# Tuning a helical minibinder against FliW

A tryptophan on a β-strand stands out in this site on the bacterial flagellar assembly factor FliW, with hydrophobic side chains and an acidic loop nearby. All structures and outcomes here come from computer prediction, and none has been measured.

Target sequence: MKLVSRQFGEVDYVEENILHFSAGLIGFETFQRYLLINSDEEIFYWLVSVDEPEIVFPIFPVKLLQSEYPAVENSEEFAIVRLAKEPSDITVNLKAPLYVNMQEKKGFQKILDSDIFPIDYKLFIQEEG

Starting binder: MSREEEERAFEEFLRDARRRAESVSPETRKLIEKVLNSAERTLKRIKREEDEELRWFRIIMFLIAQQLVANLFARD

Predicted structure:
Amino acid sequence: MKLVSRQFGEVDYVEENILHFSAGLIGFETFQRYLLINSDEEIFYWLVSVDEPEIVFPIFPVKLLQSEYPAVENSEEFAIVRLAKEPSDITVNLKAPLYVNMQEKKGFQKILDSDIFPIDYKLFIQEEG
Amino acid sequence: MSREEEERAFEEFLRDARRRAESVSPETRKLIEKVLNSAERTLKRIKREEDEELRWFRIIMFLIAQQLVANLFARD
């Protein structure tokens, strides 16, 4: 099977590569089948819908930003990144992580109960003197 | 800054960050080295990317890696 993306070109995949988000993602609930693509990068992943490849979520492991974070057994937590042309506009959604079980190929998105994790965590903070 | 000056600055960042990583805890060093390996590969793509929009996109990825490394050093 092949997925074609402007960003990644052609990506060959098999059924065993597909991650299943049975409840979908917030705002994209009808899309449930995704590939997790790492284009030689060990820190960024791209969650790409196989049914609509223009739907792409840039994500990275939350552990790169937070030493303590709500965990789910047998799953890794990822945060969706909102990319922007200006670095200062780039944000990370720490309020609604993705939990992915890589062995079972299943994932889900959860809105955390705690308010200490913002939906729009600014990755680049400019300091004023 | 010219492309050459920018790429040189990125290379110096990688070199200096790898040296500084030798002084942090082993757990933090593992994470920093993963990010630096990714940033190094991104830099190689920046150097040969002919599409200006894709090149800027890759620069954004490198800058994100820089910020993650800075955060990891601060957290150690």
């Amino acid at each position: 099977m092949k997925l074609v993306s402007r960003q990644f070109g052609e990506v060959d995949y098999v059924e065993e590569n597909i991650l299943h988000f049975s409840a979908g993602l917030i705002g994209f609930e009808t899309f449930q089948r995704y590939l997790l693509i790492n284009s030689d990068e060990e820190i960024f992943y791209w969650l790409v819908s196989v049914d609509e490849p223009e739907i792409v979520f840039p994500i990275f492991p939350v552990k790169l930003l937070q030493s303590e974070y709500p965990a789910v057994e047998n799953s890794e937590e990822f945060a969706i990144v909102r990319l922007a042309k200006e670095p200062s506009d780039i944000t990370v959604n720490l309020k609604a992580p993705l939990y992915v079980n890589m062995q079972e190929k299943k994932g889900f998105q959860k809105i955390l109960d705690s308010d200490i994790f913002p939906i729009d965590y600014k990755l680049f903070i400019q300091e004023e003197g | 800054m010219s492309r050459e000056e920018e790429e040189r600055a990125f290379e110096e960042f990688l070199r200096d960050a790898r040296r500084r990583a030798e002084s942090v805890s082993p757990e933090t060093r593992k994470l920093i080295e993963k990010v630096l390996n990714s940033a190094e590969r991104t830099l190689k793509r920046i150097k040969r990317e002919e599409d200006e929009e894709l090149r800027w996109f890759r620069i954004i990825m490198f800058l994100i890696a820089q910020q993650l490394v800075a955060n990891l050093f601060a957290r150690d």

The 76-residue binder lays helix 2 along the target's D40–I43 loop. Helix 3 runs across target W46, F44, L123 and F124, reaching L64 and L65. Each trial mutates the best binder so far, the incumbent, and is compared with it.

## Helix 3 and the aromatic patch

Trial 1 is F57L, in helix 3, where the phenylalanine rests against target W46. On this prediction, the mutation would make binding far weaker. No reliable binding arrangement emerges. Leucine is still hydrophobic, but probably cannot replace a broad, flat ring against the tryptophan.

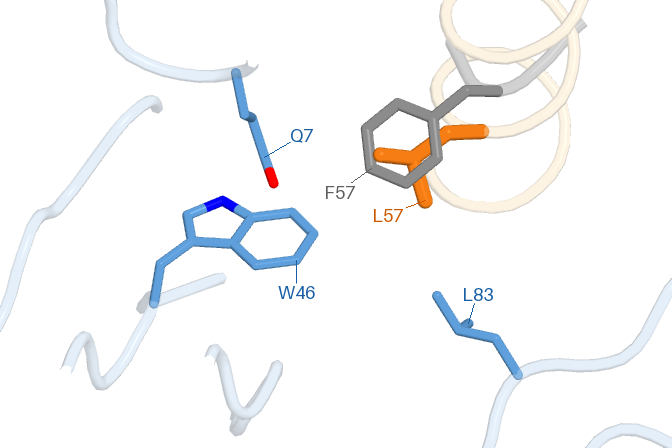
F57L with target Q7, W46 and L83; close-ups show the old side chain in gray, the new one in orange and target residues in blue. Only one of the repeated predictions is pictured each time, with dashes for its possible hydrogen bonds; only those that persist from model to model count as bonds in the text.

Trial 2 is M61L/A65S, both in helix 3. M61 contacts target F44 and L83, while A65 grazes I43. This variant is predicted to bind more tightly and becomes the incumbent. L61 now sits against target F44 and W46, S65 brushes I43 and F44, and binder R45 loses its salt bridge to E41. Leucine may fit the two rings better, though neither mutation is tested alone.

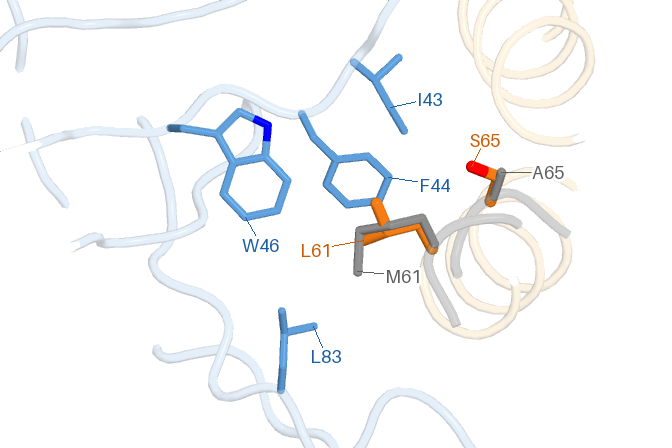
M61L/A65S with target I43, F44, W46 and L83.

Trial 3 is S65P/Q67R. S65 lightly touches target I43 and F44, and Q67 lies against L123 and F124. Predicted affinity drops sharply, and the complex cannot be modelled with confidence. Proline is the natural suspect, since it lacks the backbone NH that a helix needs, but the pair does not separate the effects.

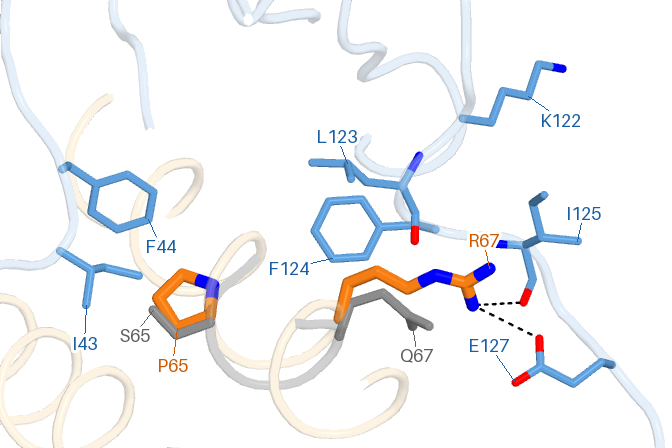
S65P/Q67R with target I43, F44, L123 and F124.

## The acidic loop and the hydrophobic center

Trial 4 is R41V, in helix 2. The arginine hydrogen-bonds to the backbone of target D40 and leans on E41. The prediction is stronger binding, so V41 joins L61 and S65 in the incumbent. Valine gives up the hydrogen bond and nestles against target E41 and E42. A compact side chain may suit the glutamates' nonpolar stems, with less flexibility to lose on binding.

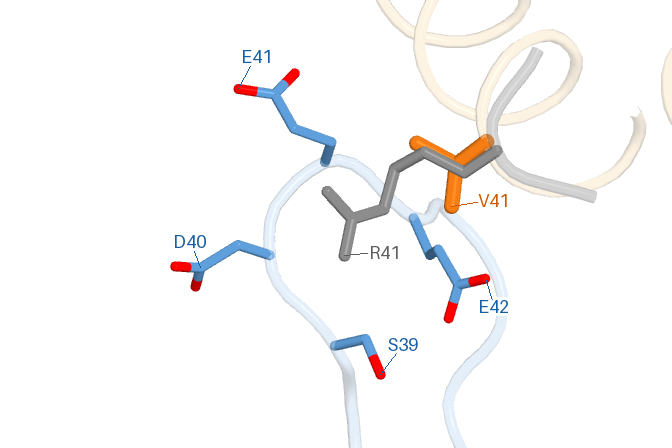
R41V with target S39, D40, E41 and E42.

Trial 5 is N37D/F57H. N37, in helix 2, skims target E41, and F57 sits on W46. The variant is expected to bind much less tightly. D37 makes no lasting contact, and H57 only brushes target W46 and L83. Binder L31 also loses its packing, and S38 its backbone hydrogen bond to target E41. Both charge repulsion at the loop and a smaller, more polar ring could contribute.

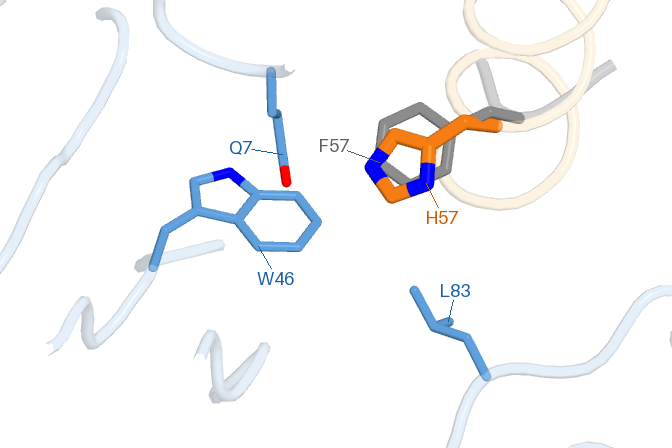
F57H with target Q7, W46 and L83.

Trial 6 is I60P/Q67E, in helix 3. I60 contacts target P87 and I90, and Q67 contacts L123 and F124. Modelled affinity is greatly reduced. The binder docks differently, with P60 against target I119 and E67 against R82. Proline may distort the helix, and glutamate may suit the hydrophobic surface poorly.

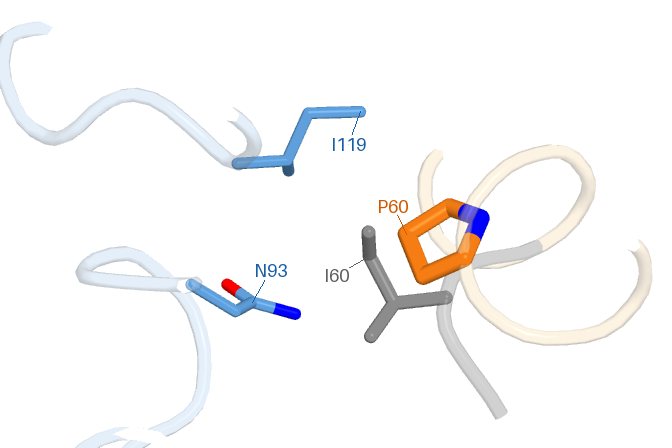
I60P with target N93 and I119, the old binder laid onto the variant's pose.

Trial 7 is F57D, again replacing the ring on target W46. On this prediction, binding would be far weaker. D57 finds no steady partner, while binder L31 loses target K63 and V41 loses E42. A short, charged side chain offers the tryptophan little, and the loosening appears to reach helix 2.

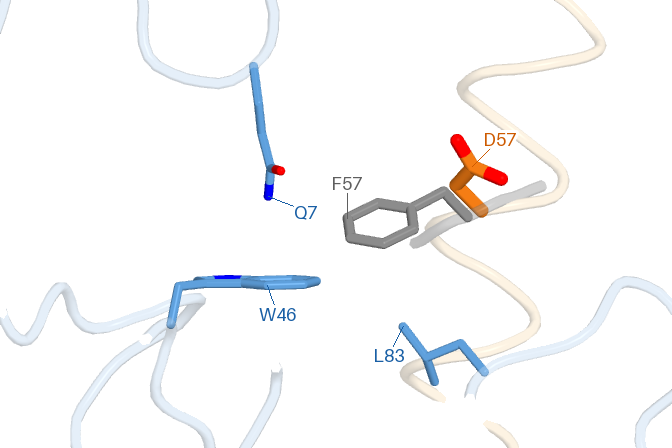
F57D with target Q7, W46 and L83.

Trial 8 is I64L. This helix 3 isoleucine sits among target F44, I90, L123 and F124. The leucine variant is predicted to bind much less tightly, and no trustworthy pose is found. The two residues are isomers, so the pocket probably selects for shape, including where the side chain branches.

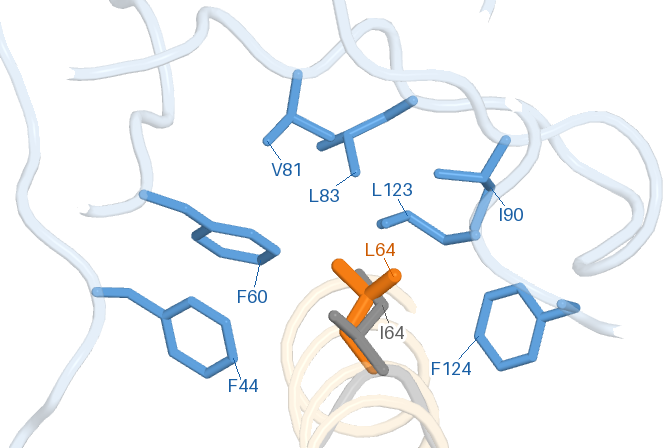
I64L with target F44, I90, L123 and F124.

Trial 9 is V41A/I60V. V41 rests on target E41 and E42, and I60 on P87 and I90. Predicted affinity is reduced. A41 loses steady contact, V60 just reaches target L83 and I90, and binder S38 loses its backbone bond to E41. Binder E53 gains a salt bridge to target R6, and F57 a contact with Q7, but these apparently cannot offset the lost packing.

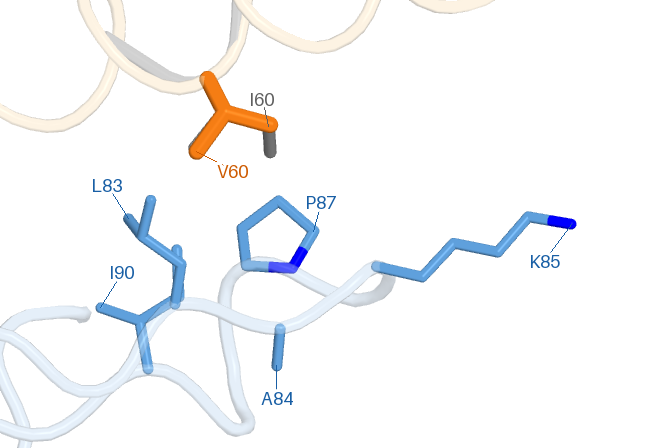
I60V with target L83, P87 and I90.

## The loop backbone and the leucine patch

Trial 10 is S38I, in helix 2. The serine lies against target E42 and I43, hydrogen-bonds to the I43 backbone, and makes a backbone-to-backbone bond with E41. Binding is predicted to be far weaker, with no dependable pose. Isoleucine has no hydroxyl and is likely too bulky for such a close approach.

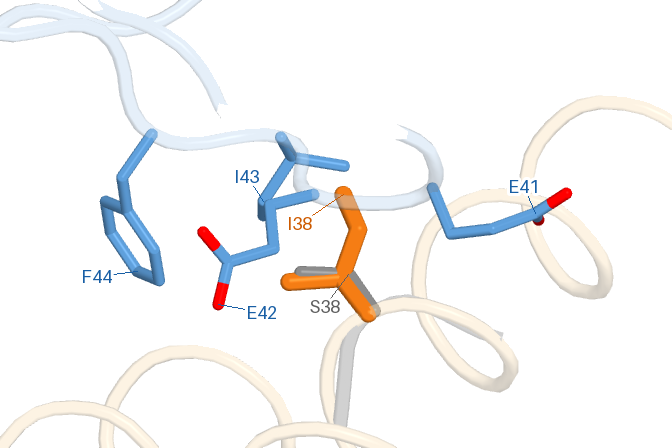
S38I with target E41, E42, I43 and F44, the variant laid onto the earlier design's pose.

Trial 11 is L31K/K34R/N37R, all in helix 2. L31 contacts target K63 and L64, K34 touches I43 near the like-charged K63, and N37 grazes E41. The variant is expected to bind less tightly. Yet K31 hydrogen-bonds to the target K63 backbone and keeps L64, R34 keeps I43 and bonds to Y45, and R37 forms a salt bridge with E41. These contacts do not explain the loss, though trading leucine for a charge may be costly.

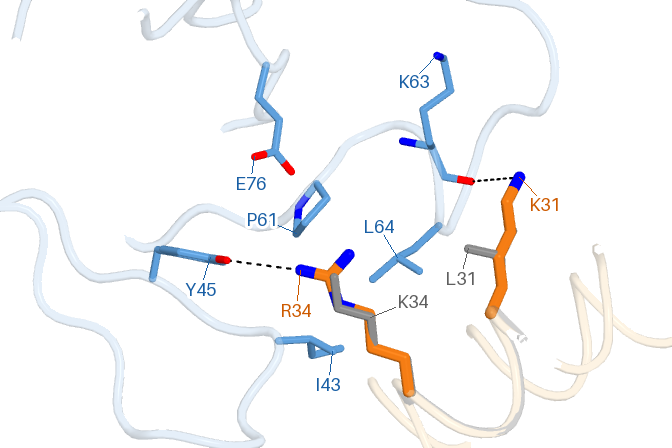
L31K/K34R with target I43, Y45, K63 and L64.

Trial 12 is L68A, in helix 3, where the leucine packs against target F60, L64 and L65. Predicted affinity falls steeply. Alanine only skims target I43, F60 and L64, and the binder shifts, losing the L31 packing and the S38 backbone bond to target E41. The leucine's bulk likely helps seat both helices.

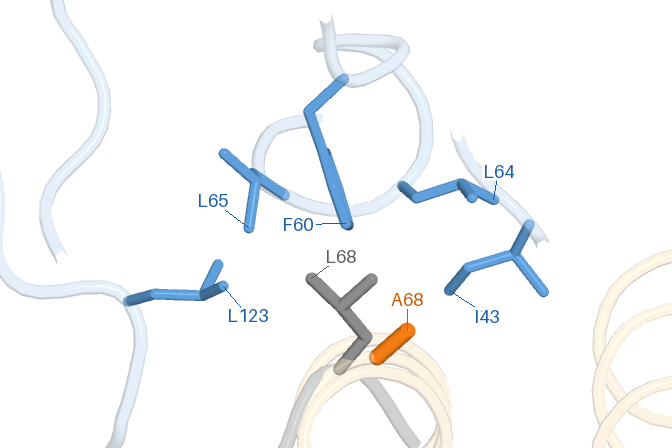
L68A with target I43, F60, L64 and L65.

Trial 13 is S38P/L61V/R75V. S38 holds the target's acidic loop, L61 contacts F44 and W46, and R75, late in helix 3, touches S67 and bonds to the backbones of K63 and L65. On this prediction, binding would be much weaker. The binder adopts another pose, in which none of the new residues keeps steady contact. Each mutation removes an interaction, so the blame cannot be assigned.

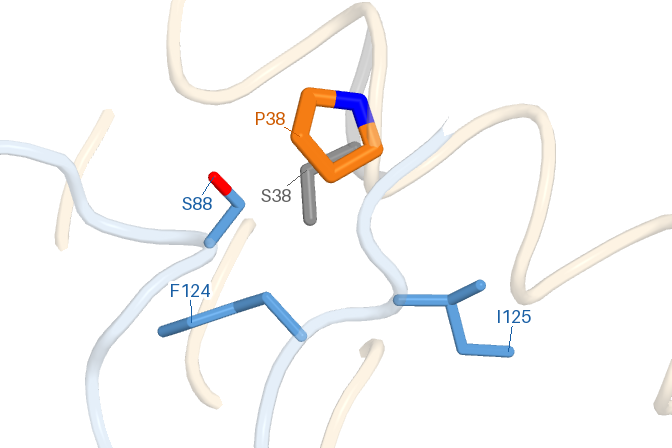
S38P with target S88, F124 and I125, the old binder laid onto the variant's pose.

## The rim of the interface

Trial 14 is R45K/Q67R/D76N. R45, in helix 2, forms a salt bridge with target E42, Q67 lies on L123 and F124, and the terminal D76 has no steady contact. This variant is predicted to bind more tightly, and all three mutations enter the incumbent. K45 keeps the salt bridge and N76 stays free. R67 retains the packing and adds a hydrogen bond to the target L123 backbone, a plausible but unisolated source of the gain. This also strengthens the case against proline in trial 3.

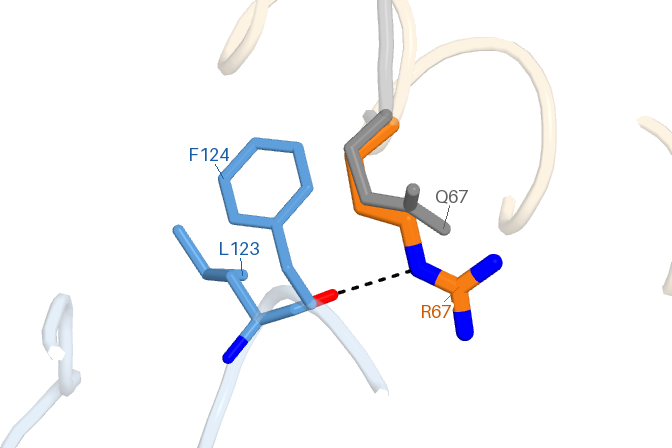
Q67R with target L123 and F124.

Trial 15 is N37R alone, at a position with no steady target contact in this incumbent. Predicted affinity is essentially unchanged, so N37 stays. Arginine does form a salt bridge with target E41, but an exposed ion pair may barely repay the water and freedom it gives up.

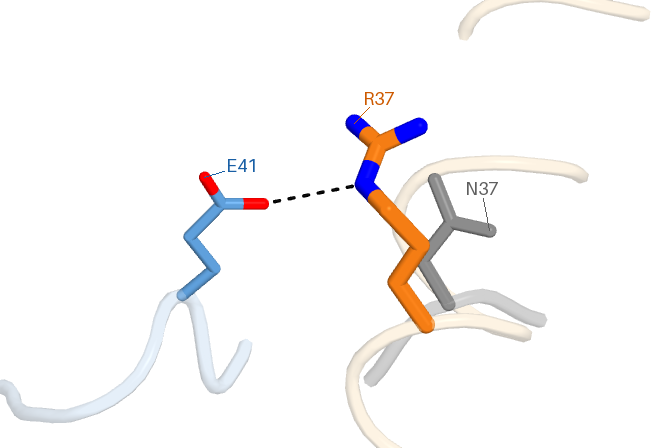
N37R with target E41.

Trial 16 is R18W/N37R/W56E. R18, in helix 1, and N37 make no steady contact, while W56, in helix 3, hydrogen-bonds to the target K85 backbone. The prediction is weaker binding. W18 has no lasting target contact, R37 pairs with E41 again, and E56 only grazes K85. Since N37R alone is neutral, the lost tryptophan bond is a likely cause, although R18W could also matter.

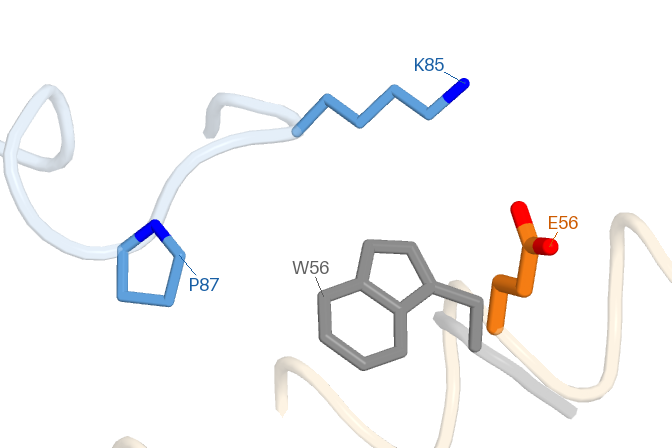
W56E with target K85 and P87.

## The flanks of the hydrophobic surface

Trial 17 is F57Y/S65M. F57 rests on target W46, and S65 brushes I43 and F44. The variant is expected to bind less tightly. Y57 contacts target L83 in place of W46, and M65 packs against I43. Binder L72 gains target L64, while V41 loses E42. The added hydroxyl may displace the ring, or methionine may crowd the loop.

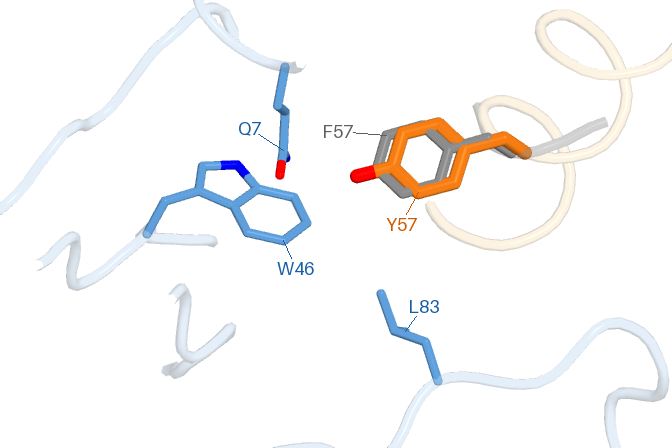
F57Y with target Q7, W46 and L83.

Trial 18 is L31K/E53D. L31 contacts target L64, and E53, in helix 3, has no steady partner. Modelled affinity is reduced. K31 scarcely reaches target K63 and L64, D53 remains unengaged, and binder R75 gains a bond to the target L65 backbone. Together with trial 11, this suggests that lysine suits position 31 poorly, though it is never tested alone.

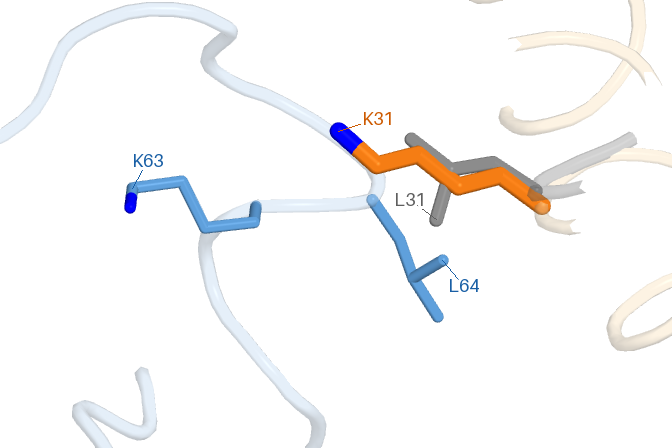
L31K with target K63 and L64.

## What FliW wants from a binder

The best design is the trial 14 variant, carrying R41V/R45K/M61L/A65S/Q67R/D76N. It is predicted to bind far better than the starting binder, with a confidently modelled interface.

Final binder: MSREEEERAFEEFLRDARRRAESVSPETRKLIEKVLNSAEVTLKKIKREEDEELRWFRIILFLISQRLVANLFARN

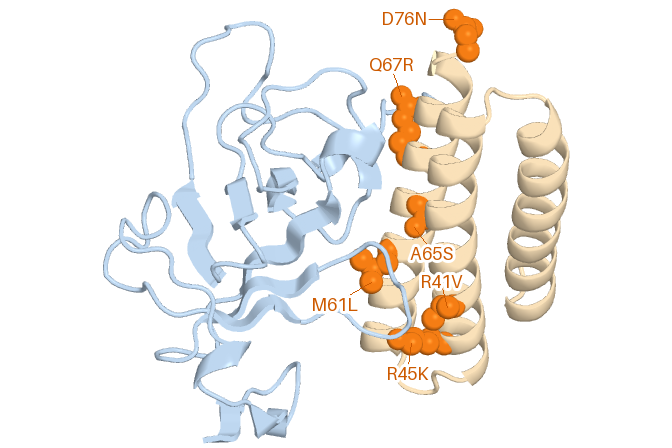
The final complex, with the target in pale blue, the binder in pale orange and side chains that differ from the start as orange spheres.

The predictions favor closely fitted hydrophobic side chains along helix 3. Single mutations give the clearest support for F57 on target W46, I64 in the F44/I90/L123/F124 pocket, and L68 against F60, L64 and L65. Combined mutations suggest keeping I60 by target P87 and I90, L61 on F44 and W46, and L31 from helix 2 on L64.

At the acidic loop, they favor a small hydrogen-bonding serine at binder position 38 and a compact valine at 41, with K45 retaining a salt bridge to target E42. Around the edge, binder W56, R67 and R75 supply hydrogen bonds to the target backbone.

They argue against prolines in the contacting helices, bulk at position 38, and shrinking, reshaping or charging the hydrophobic anchors. An extra exposed salt bridge brings no predicted gain at position 37, and even isoleucine to leucine is heavily disfavored at position 64.